# Editing an antibody Fv against a dinitrogenase cofactor biosynthesis protein

A site built from a helix end, short loops and neighboring strands poses a mixed chemical problem. Exposed backbone needs hydrogen-bond partners, nonpolar patches need cover, and charged side chains lie close to both. Here that surface belongs to a bacterial dinitrogenase iron-molybdenum cofactor biosynthesis domain-containing protein, and the binder is an antibody Fv.

Target sequence: MKIVIISKAEYVAPRFDLATEVTIYSVISGRTKGEPRTVLLPGPSGDDLCGLILKEDANMIVCGGIEEEHYQYLVWKKIKVVDRVIGKTADVLSLALAGNLQAGAIVRGEVDGGSEK

Starting design: VH: DVQLQESGPSLVKPSQTLSLTCSVTGDSIDNHYWSWIRKFPGNRLEYMGFVNDIGMIFYNPSLKSRISITRDTSKNQYYLDLNSVTTEDTATYYCANNNSPYWGQGTLVTVSA VL: DIVLTQSPATLSVTPGNSVSLSCRASQSVSTYLHWYQQKSHESPRLLIKYASTRLSGIPSRFSGSGSGTDFTLSINSVETEDFGMYFCQQVKELPRTFGGGTKLEIK

Computed backbone of the complex, before any changes:
């Protein structure tokens, strides 16, 4: 299984159509296998980003805001889209693996005394 | 409304495979995370694993690769196979969806010679 | 695995009195904690999701609070139908784990 986070450094990118970076996670039995792979686009293009997602055989993507055309295209291609997500990629990934990441999620880091991720 | 129901044998011999079916009505298994949970004698609950709408699976490492969870979307069913059972696998087995008010009624499976 | 410790193991209460049940996690689970009720011969019933969100149809006498490692389920003015087992479940990390339970019984 592959989960693709549309990323900007350590965070989910705010806008799909402006993103130039994805982070690709290979997942086996609820855990990532190996190190995540980062892929860069030459420039922002929602169409090119959809093409990359398909080429990587993504099963699921996590992103921020996404235009309806690209959302519907990815869903038609049987890719699960969890959109309007705000947060650090590590925290967002952990919740996705646990089955607790939903569209519109605002994922906050821990404050004081907790393990931050 | 959504209903889940477990079915399968109530008695299984040691070393055999425990096989259970969860039948889902009122929703499609393509839309959610569908899990197996068991309750041992003495009220200890264990989350066994799930299968979800994109075919992602999780198995609790405590089950040491003895577990398989599969689905059949044409029948709206998902399944538990637990290999090489021992008397320590005697429990009430539940199917449930993720974060859910919807649990099956539970089925007691006894592992005994 | 994240260990959840529930206390007390048994809580005896006279109907009409209020109680609080504790769940403590071995590491932070943020607000990703659920509370279940299980009566004899029934399936677990989800009462509170995500620490404090009461499900539709759950009486308002049930409430949840806490974040991080310390969580509380409160039942104001316990009714006879409330007796049974109560479990917490963390849902932040796999495997999901349950607490050992608190038995709420008539005093």
């Amino acid at each position: 299984m592959k989960i693709v986070i549309i990323s900007k450094a350590e965070y989910v990118a705010p806008r799909f159509d402006l993103a130039t970076e994805v982070t690709i996670y290979s997942v086996i039995s609820g855990r990532t296998k190996g190190e995540p792979r980062t892929v860069l686009l030459p420039g922002p293009s929602g169409d090119d980003l959809c093409g990359l997602i398909l080429k990587e055989d993504a099963n699921m993507i996590v992103c921020g805001g996404i235009e309806e055309e690209h959302y519907q295209y990815l869903v038609w291609k049987k890719i699960k889209v969890v959109d309007r997500v705000i947060g650090k990629t590590a925290d967002v990934l952990s919740l996705a693996l646990a089955g607790n990441l939903q569209a519109g999620a605002i994922v906050r880091g821990e404050v004081d005394g907790g393990s931050e991720k | 409304d959504v209903q889940l129901q477990e079915s399968g044998p109530s008695l299984v011999k040691p070393s055999q495979t425990l096989s259970l079916t969860c039948s889902v009505t009122g929703d499609s298994i393509d839309n959610h995370y569908w899990s197996w949970i068991r309750k041992f004698p003495g009220n200890r609950l264990e989350y066994m694993g799930f299968v979800n709408d994109i075919g992602m699976i999780f198995y609790n490492p405590s089950l040491k690769s003895r577990i398989s969870i599969t689905r059949d979307t044409s029948k709206n069913q998902y399944y538990l196979d637990l290999n090489s059972v021992t008397t320590e696998d005697t429990a009430t087995y539940y199917c449930a969806n993720n974060n859910s008010p919807y649990w099956g009624q539970g089925t007691l499976v006894t592992v005994s010679a | 695995d994240i260990v959840l410790t529930q206390s007390p193991a048994t809580l005896s209460v006279t109907p009409g009195n209020s109680v609080s049940l504790s769940c403590r996690a071995s590491q932070s689970v943020s607000t990703y904690l659920h509370w279940y009720q299980q009566k004899s011969h029934e399936s677990p019933r989800l009462l509170i999701k995500y620490a404090s969100t009461r499900l539709s149809g759950i009486p308002s006498r049930f409430s949840g609070s806490g974040s991080g490692t310390d969580f509380t389920l409160s039942i104001n003015s316990v009714e006879t139908e409330d007796f049974g087992m109560y479990f917490c479940q963390q849902v932040k990390e796999l495997p999901r784990t349950f607490g050992g339970g608190t038995k709420l019984e008539i005093k």

All structures and outcomes are computed predictions, not laboratory measurements. H: and L: mark the binder's heavy and light chains, each numbered sequentially, and unprefixed residues belong to the target. Each step edits the parent, the best design so far.

## Step 1: H:F58Y/L:S28D/L:Y32L

When H:F58Y/L:S28D/L:Y32L is modeled, the complex is greatly destabilized. In the parent, H:F58 rests against S29 and G30, L:S28 hydrogen-bonds to E110, and L:Y32 covers L95. The variant has no reliable pose. Aspartate may repel E110, and leucine may cover L95 less well than a ring, but neither effect is isolated. The parent stays.

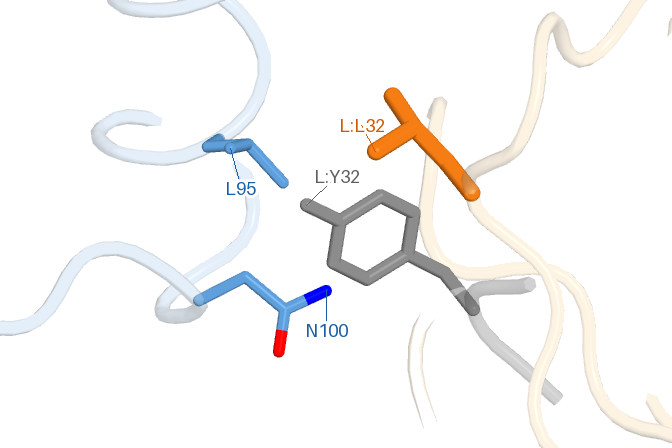
L:Y32L is shown near L95 and N100, with the old side chain gray, the new one orange and target residues blue. Here and below, any dashes link polar atoms that lie close in one sampled model; only those that persist from model to model count as bonds in the text.

## Step 2: H:I54V/H:G55W/L:S30N

Relative to the parent, H:I54V/H:G55W/L:S30N sharply weakens the predicted association. Beforehand, H:I54 lies against N59 and K80, while H:G55 grazes M1 and L:S30 grazes E110. The new contacts are uncertain, although replacing glycine with bulky tryptophan could crowd or reshape CDR-H2. The edits are dropped.

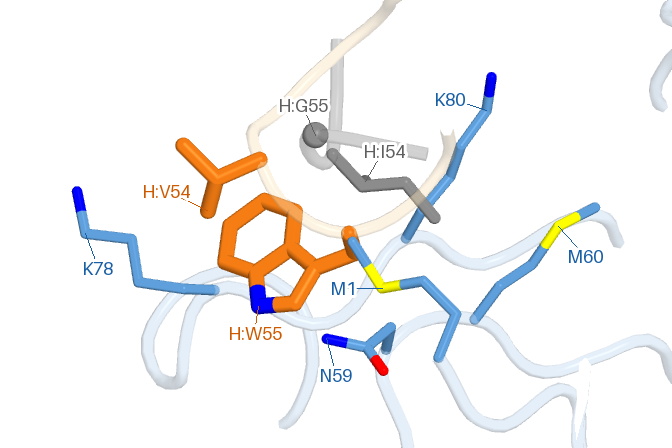
H:I54V/H:G55W is laid onto the parent's pose beside M1, N59, M60, K78 and K80.

## Step 3: H:N31S/L:T31I/L:E93D

The H:N31S/L:T31I/L:E93D form is predicted to grip the target more tightly. In CDR-L3, L:E93 only brushes S94 and A98, whereas L:D93 hydrogen-bonds to S94. The shorter side chain may position its carboxylate better against the helix. Neither H:31 nor L:31 makes a lasting contact before or after, though indirect contributions remain possible. All three edits carry forward.

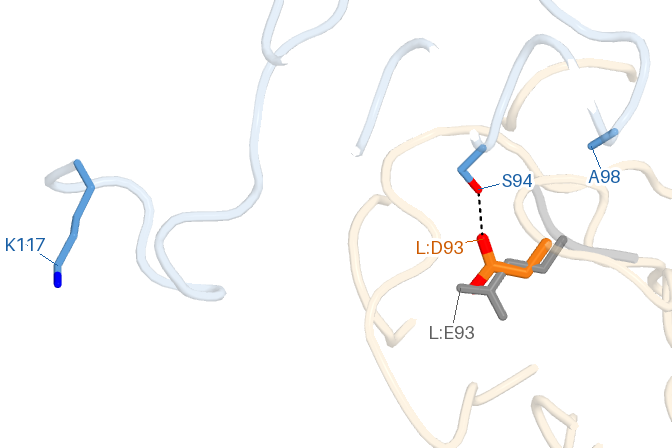
L:E93D is shown with S94, A98 and K117.

## Step 4: H:G55T/L:Y50R/L:L94M

Modeling H:G55T/L:Y50R/L:L94M strongly destabilizes the complex. The parent's L:Y50 hydrogen-bonds to N100, L:L94 fits against G30, L97 and A98, and H:G55 skims M1. The variant cannot be placed with confidence. Arginine may partner N100 poorly, or branched threonine may restrict a loop that needs glycine's flexibility. The parent is retained.

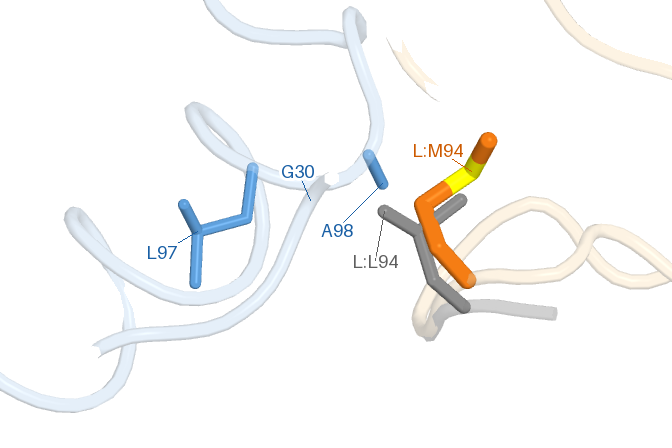
L:L94M is shown with G30, L97 and A98.

## Step 5: H:F58T/L:S30K/L:Y50G

Compared with the parent, H:F58T/L:S30K/L:Y50G weakens the computed association. Where L:S30 hardly reaches E110, L:K30 lies against it, forms a salt bridge with D91 and bonds to the R108 backbone. However, L:G50 loses the N100 hydrogen bond, and H:T58 keeps G30 but releases S29. Among other rearrangements, L:L94 leaves L97 and A98. Losses around the helix end apparently outweigh the gains, and the edits are dropped.

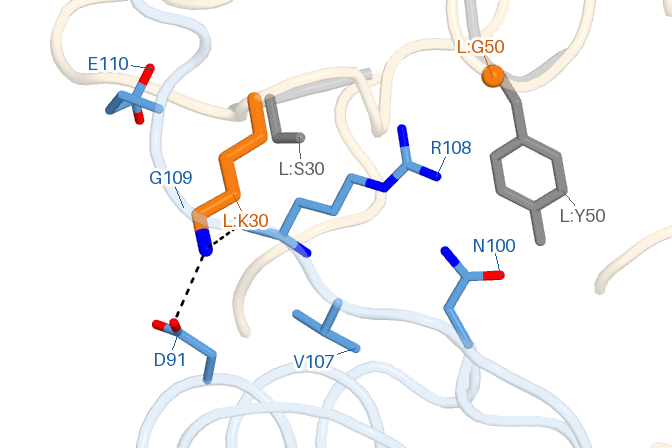
L:S30K/L:Y50G is shown with D91, N100, R108 and E110.

## Step 6: H:D53Y/H:M56L/L:V91T

The H:D53Y/H:M56L/L:V91T form is expected to hold the target less tightly. H:Y53 trades a salt bridge with K80 for packing against M60, K80 and V82 and a bond to the L101 backbone. H:L56 settles more closely on M1 and L97. The pose shifts, however, and both L:T91 and L:Y50 lack the parent's hydrogen bonds to N100. Added packing seems not to repay the lost polar contacts. The parent stays.

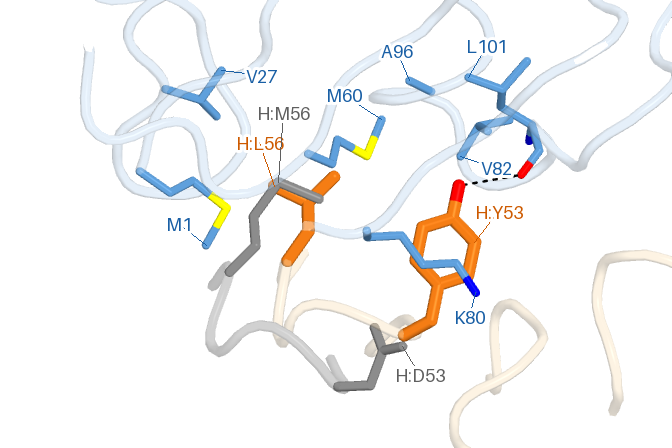
H:D53Y/H:M56L is shown with M1, M60, K80, V82 and L101.

## Step 7: H:H32A/H:I54Y/L:R96Y

When H:H32A/H:I54Y/L:R96Y is modeled, the complex is stabilized. H:Y54 retains isoleucine's contacts with M60 and K80, and its ring may better cover methionine and the lysine's hydrocarbon stem. L:Y96 gives up arginine's bond to N100, keeps the bond to the A98 backbone and adds packing on A98. H:32 has no stable contact in either form. K80 gains a hydrogen bond from H:S31 but loses its salt bridge with H:D53. The edits share the credit and carry forward.

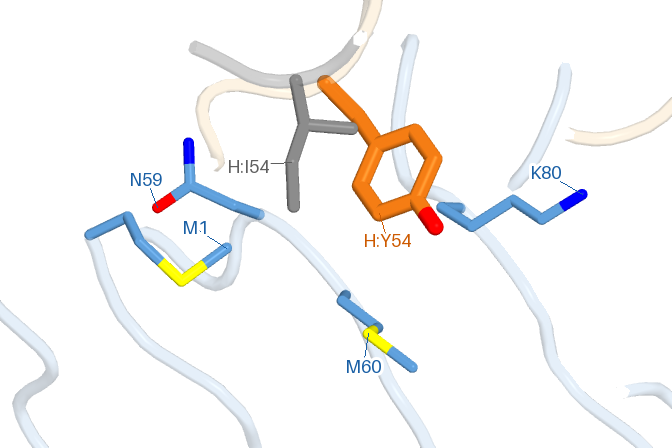
H:I54Y is shown with M1, N59, M60 and K80.

## Step 8: H:Y54D/H:M56A/L:Y50N

Relative to the parent, H:Y54D/H:M56A/L:Y50N greatly weakens the predicted association. The edits remove the ring covering M60 and K80, truncate the methionine against M1, and shorten a side chain lightly touching N100 and Q102. No dependable pose emerges, so lost nonpolar cover over the strands is only a plausible cause. The parent is retained.

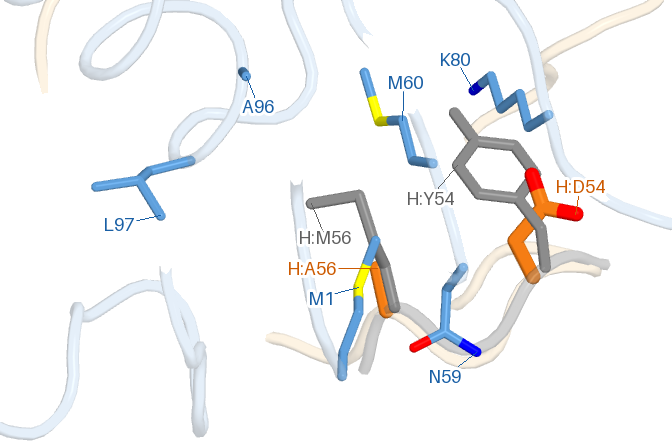
H:Y54D/H:M56A is shown with M1, N59, M60 and K80.

## Step 9: L:S28T/L:S30F/L:Y96R

The L:S28T/L:S30F/L:Y96R form is predicted to grip far less tightly. L:F30 gains packing against D91 and V107 through G109, but L:T28 loses the hydrogen bond to E110. L:R96 still bonds to the A98 backbone without packing there, and H:S31 releases K80. The result is consistent with a preference for tyrosine at L:96, without proving it. The edits are dropped.

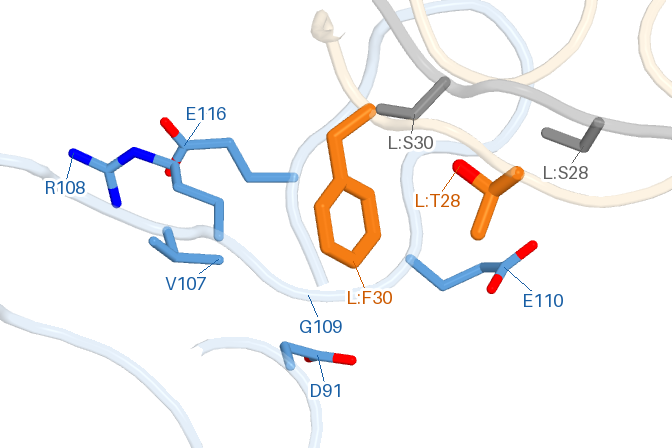
L:S28T/L:S30F is shown with D91, V107, R108, G109 and E110.

## Step 10: H:S31E/H:Y33N/H:Y54T

With H:S31E/H:Y33N/H:Y54T, the modeled complex is much less stable. In the parent, H:S31 bonds to K80, H:Y33 lies over G99, and H:Y54 covers M60 and K80. The variant's placement is unresolved. Glutamate could in principle pair with K80, but removing both aromatic faces probably costs more. The parent stays.

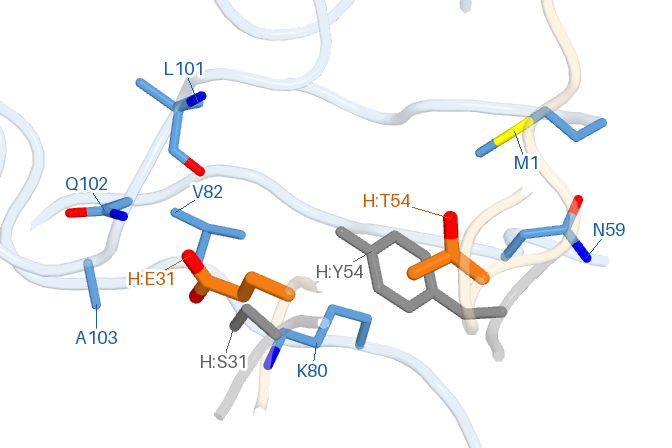
H:S31E/H:Y54T is shown with N59, K80, V82 and L101.

## Step 11: H:N98L/L:L94V

Compared with the parent, H:N98L/L:L94V strengthens the computed association. L:L94 contacts A98, whereas the smaller L:V94 sits against G30 and bonds through its own backbone to R31. In CDR-H3, H:L98 lightly touches A98 and G99, where asparagine makes no lasting contact. Valine may let CDR-L3 approach the target loop more closely, but either edit could account for the gain. Both carry forward.

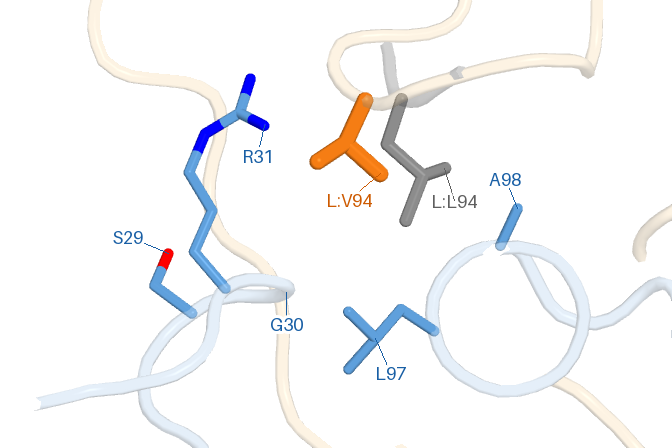
L:L94V is shown with S29, G30, R31, L97 and A98.

## Step 12: H:Y54F/H:Y59S/L:I31A

The H:Y54F/H:Y59S/L:I31A form is expected to hold the target much less tightly. H:F54 packs against M1, N59, M60 and K80 but lacks the bond from the H:Y54 backbone to N59. H:59 remains marginally in touch with S29, and L:A31 just reaches D112. Contacts are even gained elsewhere, including the H:D53 salt bridge with K80, so the contacts do not explain so large a loss. The parent is retained.

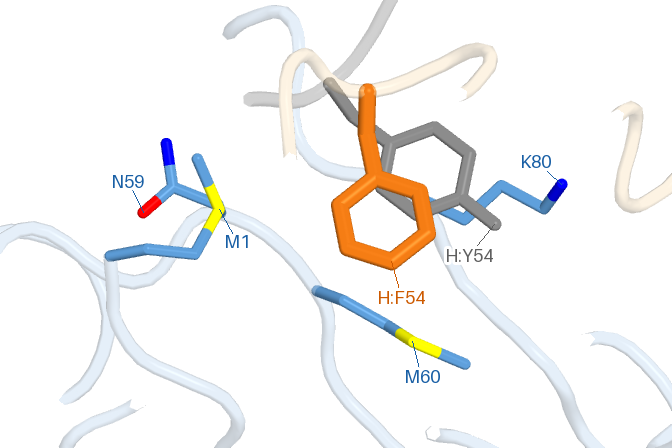
H:Y54F is shown with M1, N59, M60 and K80.

## Step 13: H:F58L/L:S30A/L:Y96L

When H:F58L/L:S30A/L:Y96L is modeled, the complex is strongly destabilized. L:L96 rests on A98, but its side chain cannot replace tyrosine's hydrogen bond to that backbone, possibly leaving a polar group unsatisfied. H:58 and L:30 make only glancing contacts before and after. Despite new packing on G99, the H:Y54 bond to N59 and the L:Y32 contact with N100 disappear. The edits are dropped.

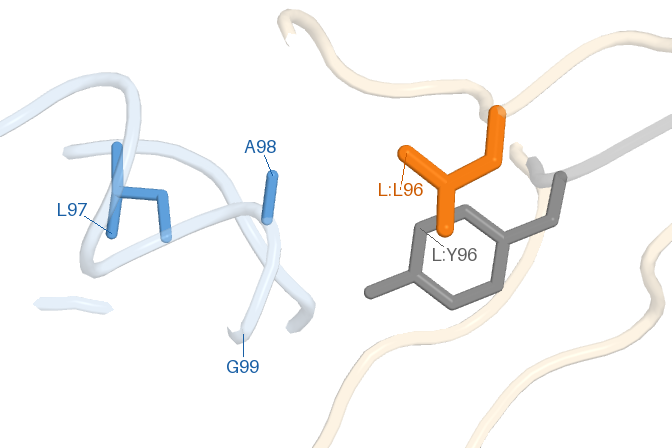
L:Y96L is shown with L97, A98 and G99.

## Step 14: H:I57K/H:L98Y/L:Y50F

Relative to the parent, H:I57K/H:L98Y/L:Y50F sharply weakens the predicted association. The parent's H:I57 brushes S29 and G30, H:L98 brushes A98 and G99, and L:Y50 bonds to N100. No trustworthy pose is available for the variant. Phenylalanine lacks a hydroxyl to offer N100, and tyrosine at H:98 might crowd the helix end. The parent stays.

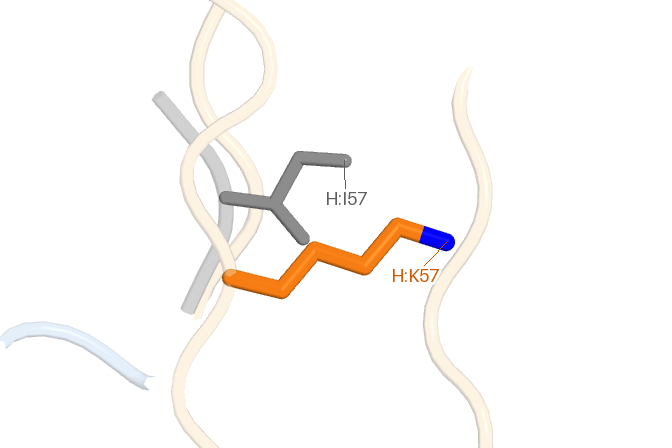
H:I57K is shown with no target residue near enough to draw.

## Step 15: H:Y54N/L:I31L/L:V91G

The H:Y54N/L:I31L/L:V91G form is predicted to grip far less tightly. In the parent, the H:Y54 and L:V91 backbones bond to N59 and N100, respectively, while L:I31 has no persistent contact. The new arrangement is uncertain. Asparagine probably forfeits the ring's cover of M60 and K80, and glycine may loosen CDR-L3. The edits are dropped.

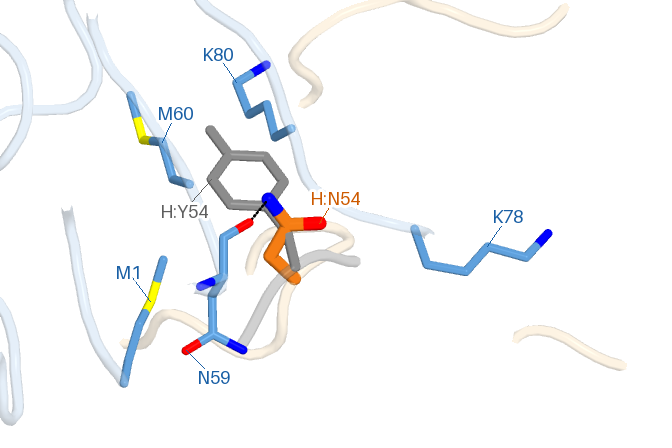
H:Y54N is shown with M1, N59, M60, K78 and K80.

## Final design

The best design comes from step 11 and is predicted to bind far better than the start, with a confidently modeled interface. It carries H:N31S/H:H32A/H:I54Y/H:N98L and L:T31I/L:E93D/L:L94V/L:R96Y.

Final sequence: VH: DVQLQESGPSLVKPSQTLSLTCSVTGDSIDSAYWSWIRKFPGNRLEYMGFVNDYGMIFYNPSLKSRISITRDTSKNQYYLDLNSVTTEDTATYYCANLNSPYWGQGTLVTVSA VL: DIVLTQSPATLSVTPGNSVSLSCRASQSVSIYLHWYQQKSHESPRLLIKYASTRLSGIPSRFSGSGSGTDFTLSINSVETEDFGMYFCQQVKDVPYTFGGGTKLEIK

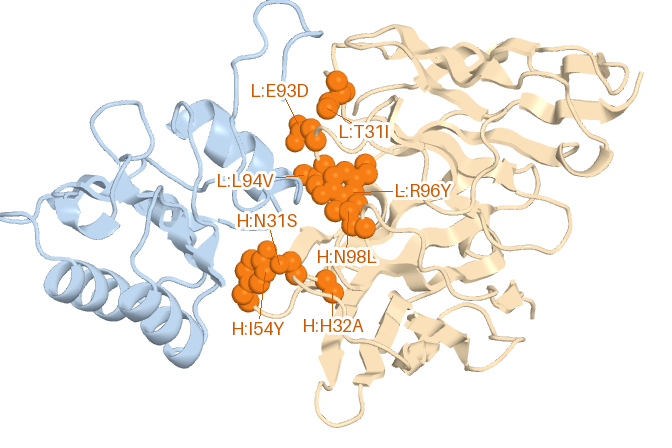
The final complex shows the target in pale blue, the binder in pale orange and side chains that differ from the start as orange spheres.

## What this target wants from a binder

Because the edits come in groups, preferences at single positions are inferences. At the helix end, the predictions favor hydrogen-bond partners surrounded by aromatic packing. L:Y96 and H:N99 engage the A98 and G99 backbones, while H:N99, L:Y50 and the L:V91 backbone engage N100. H:Y33 covers G99, and L:Y32 covers L95 and N100.

Over the strands, the favored arrangement places tyrosine at H:54 against M60 and K80, nonpolar H:M56 against M1, and acidic H:D30 and polar H:S31 beside the K80 charge. At the G30–R31 loop, it uses compact L:V94 and acidic L:D93, which ends up in a salt bridge with R31.

The predictions disfavor variants that replace the interface tyrosines, even with phenylalanine, or add a side chain at H:G55. They also disfavor new peripheral contacts gained at the expense of those around A98, G99 and N100.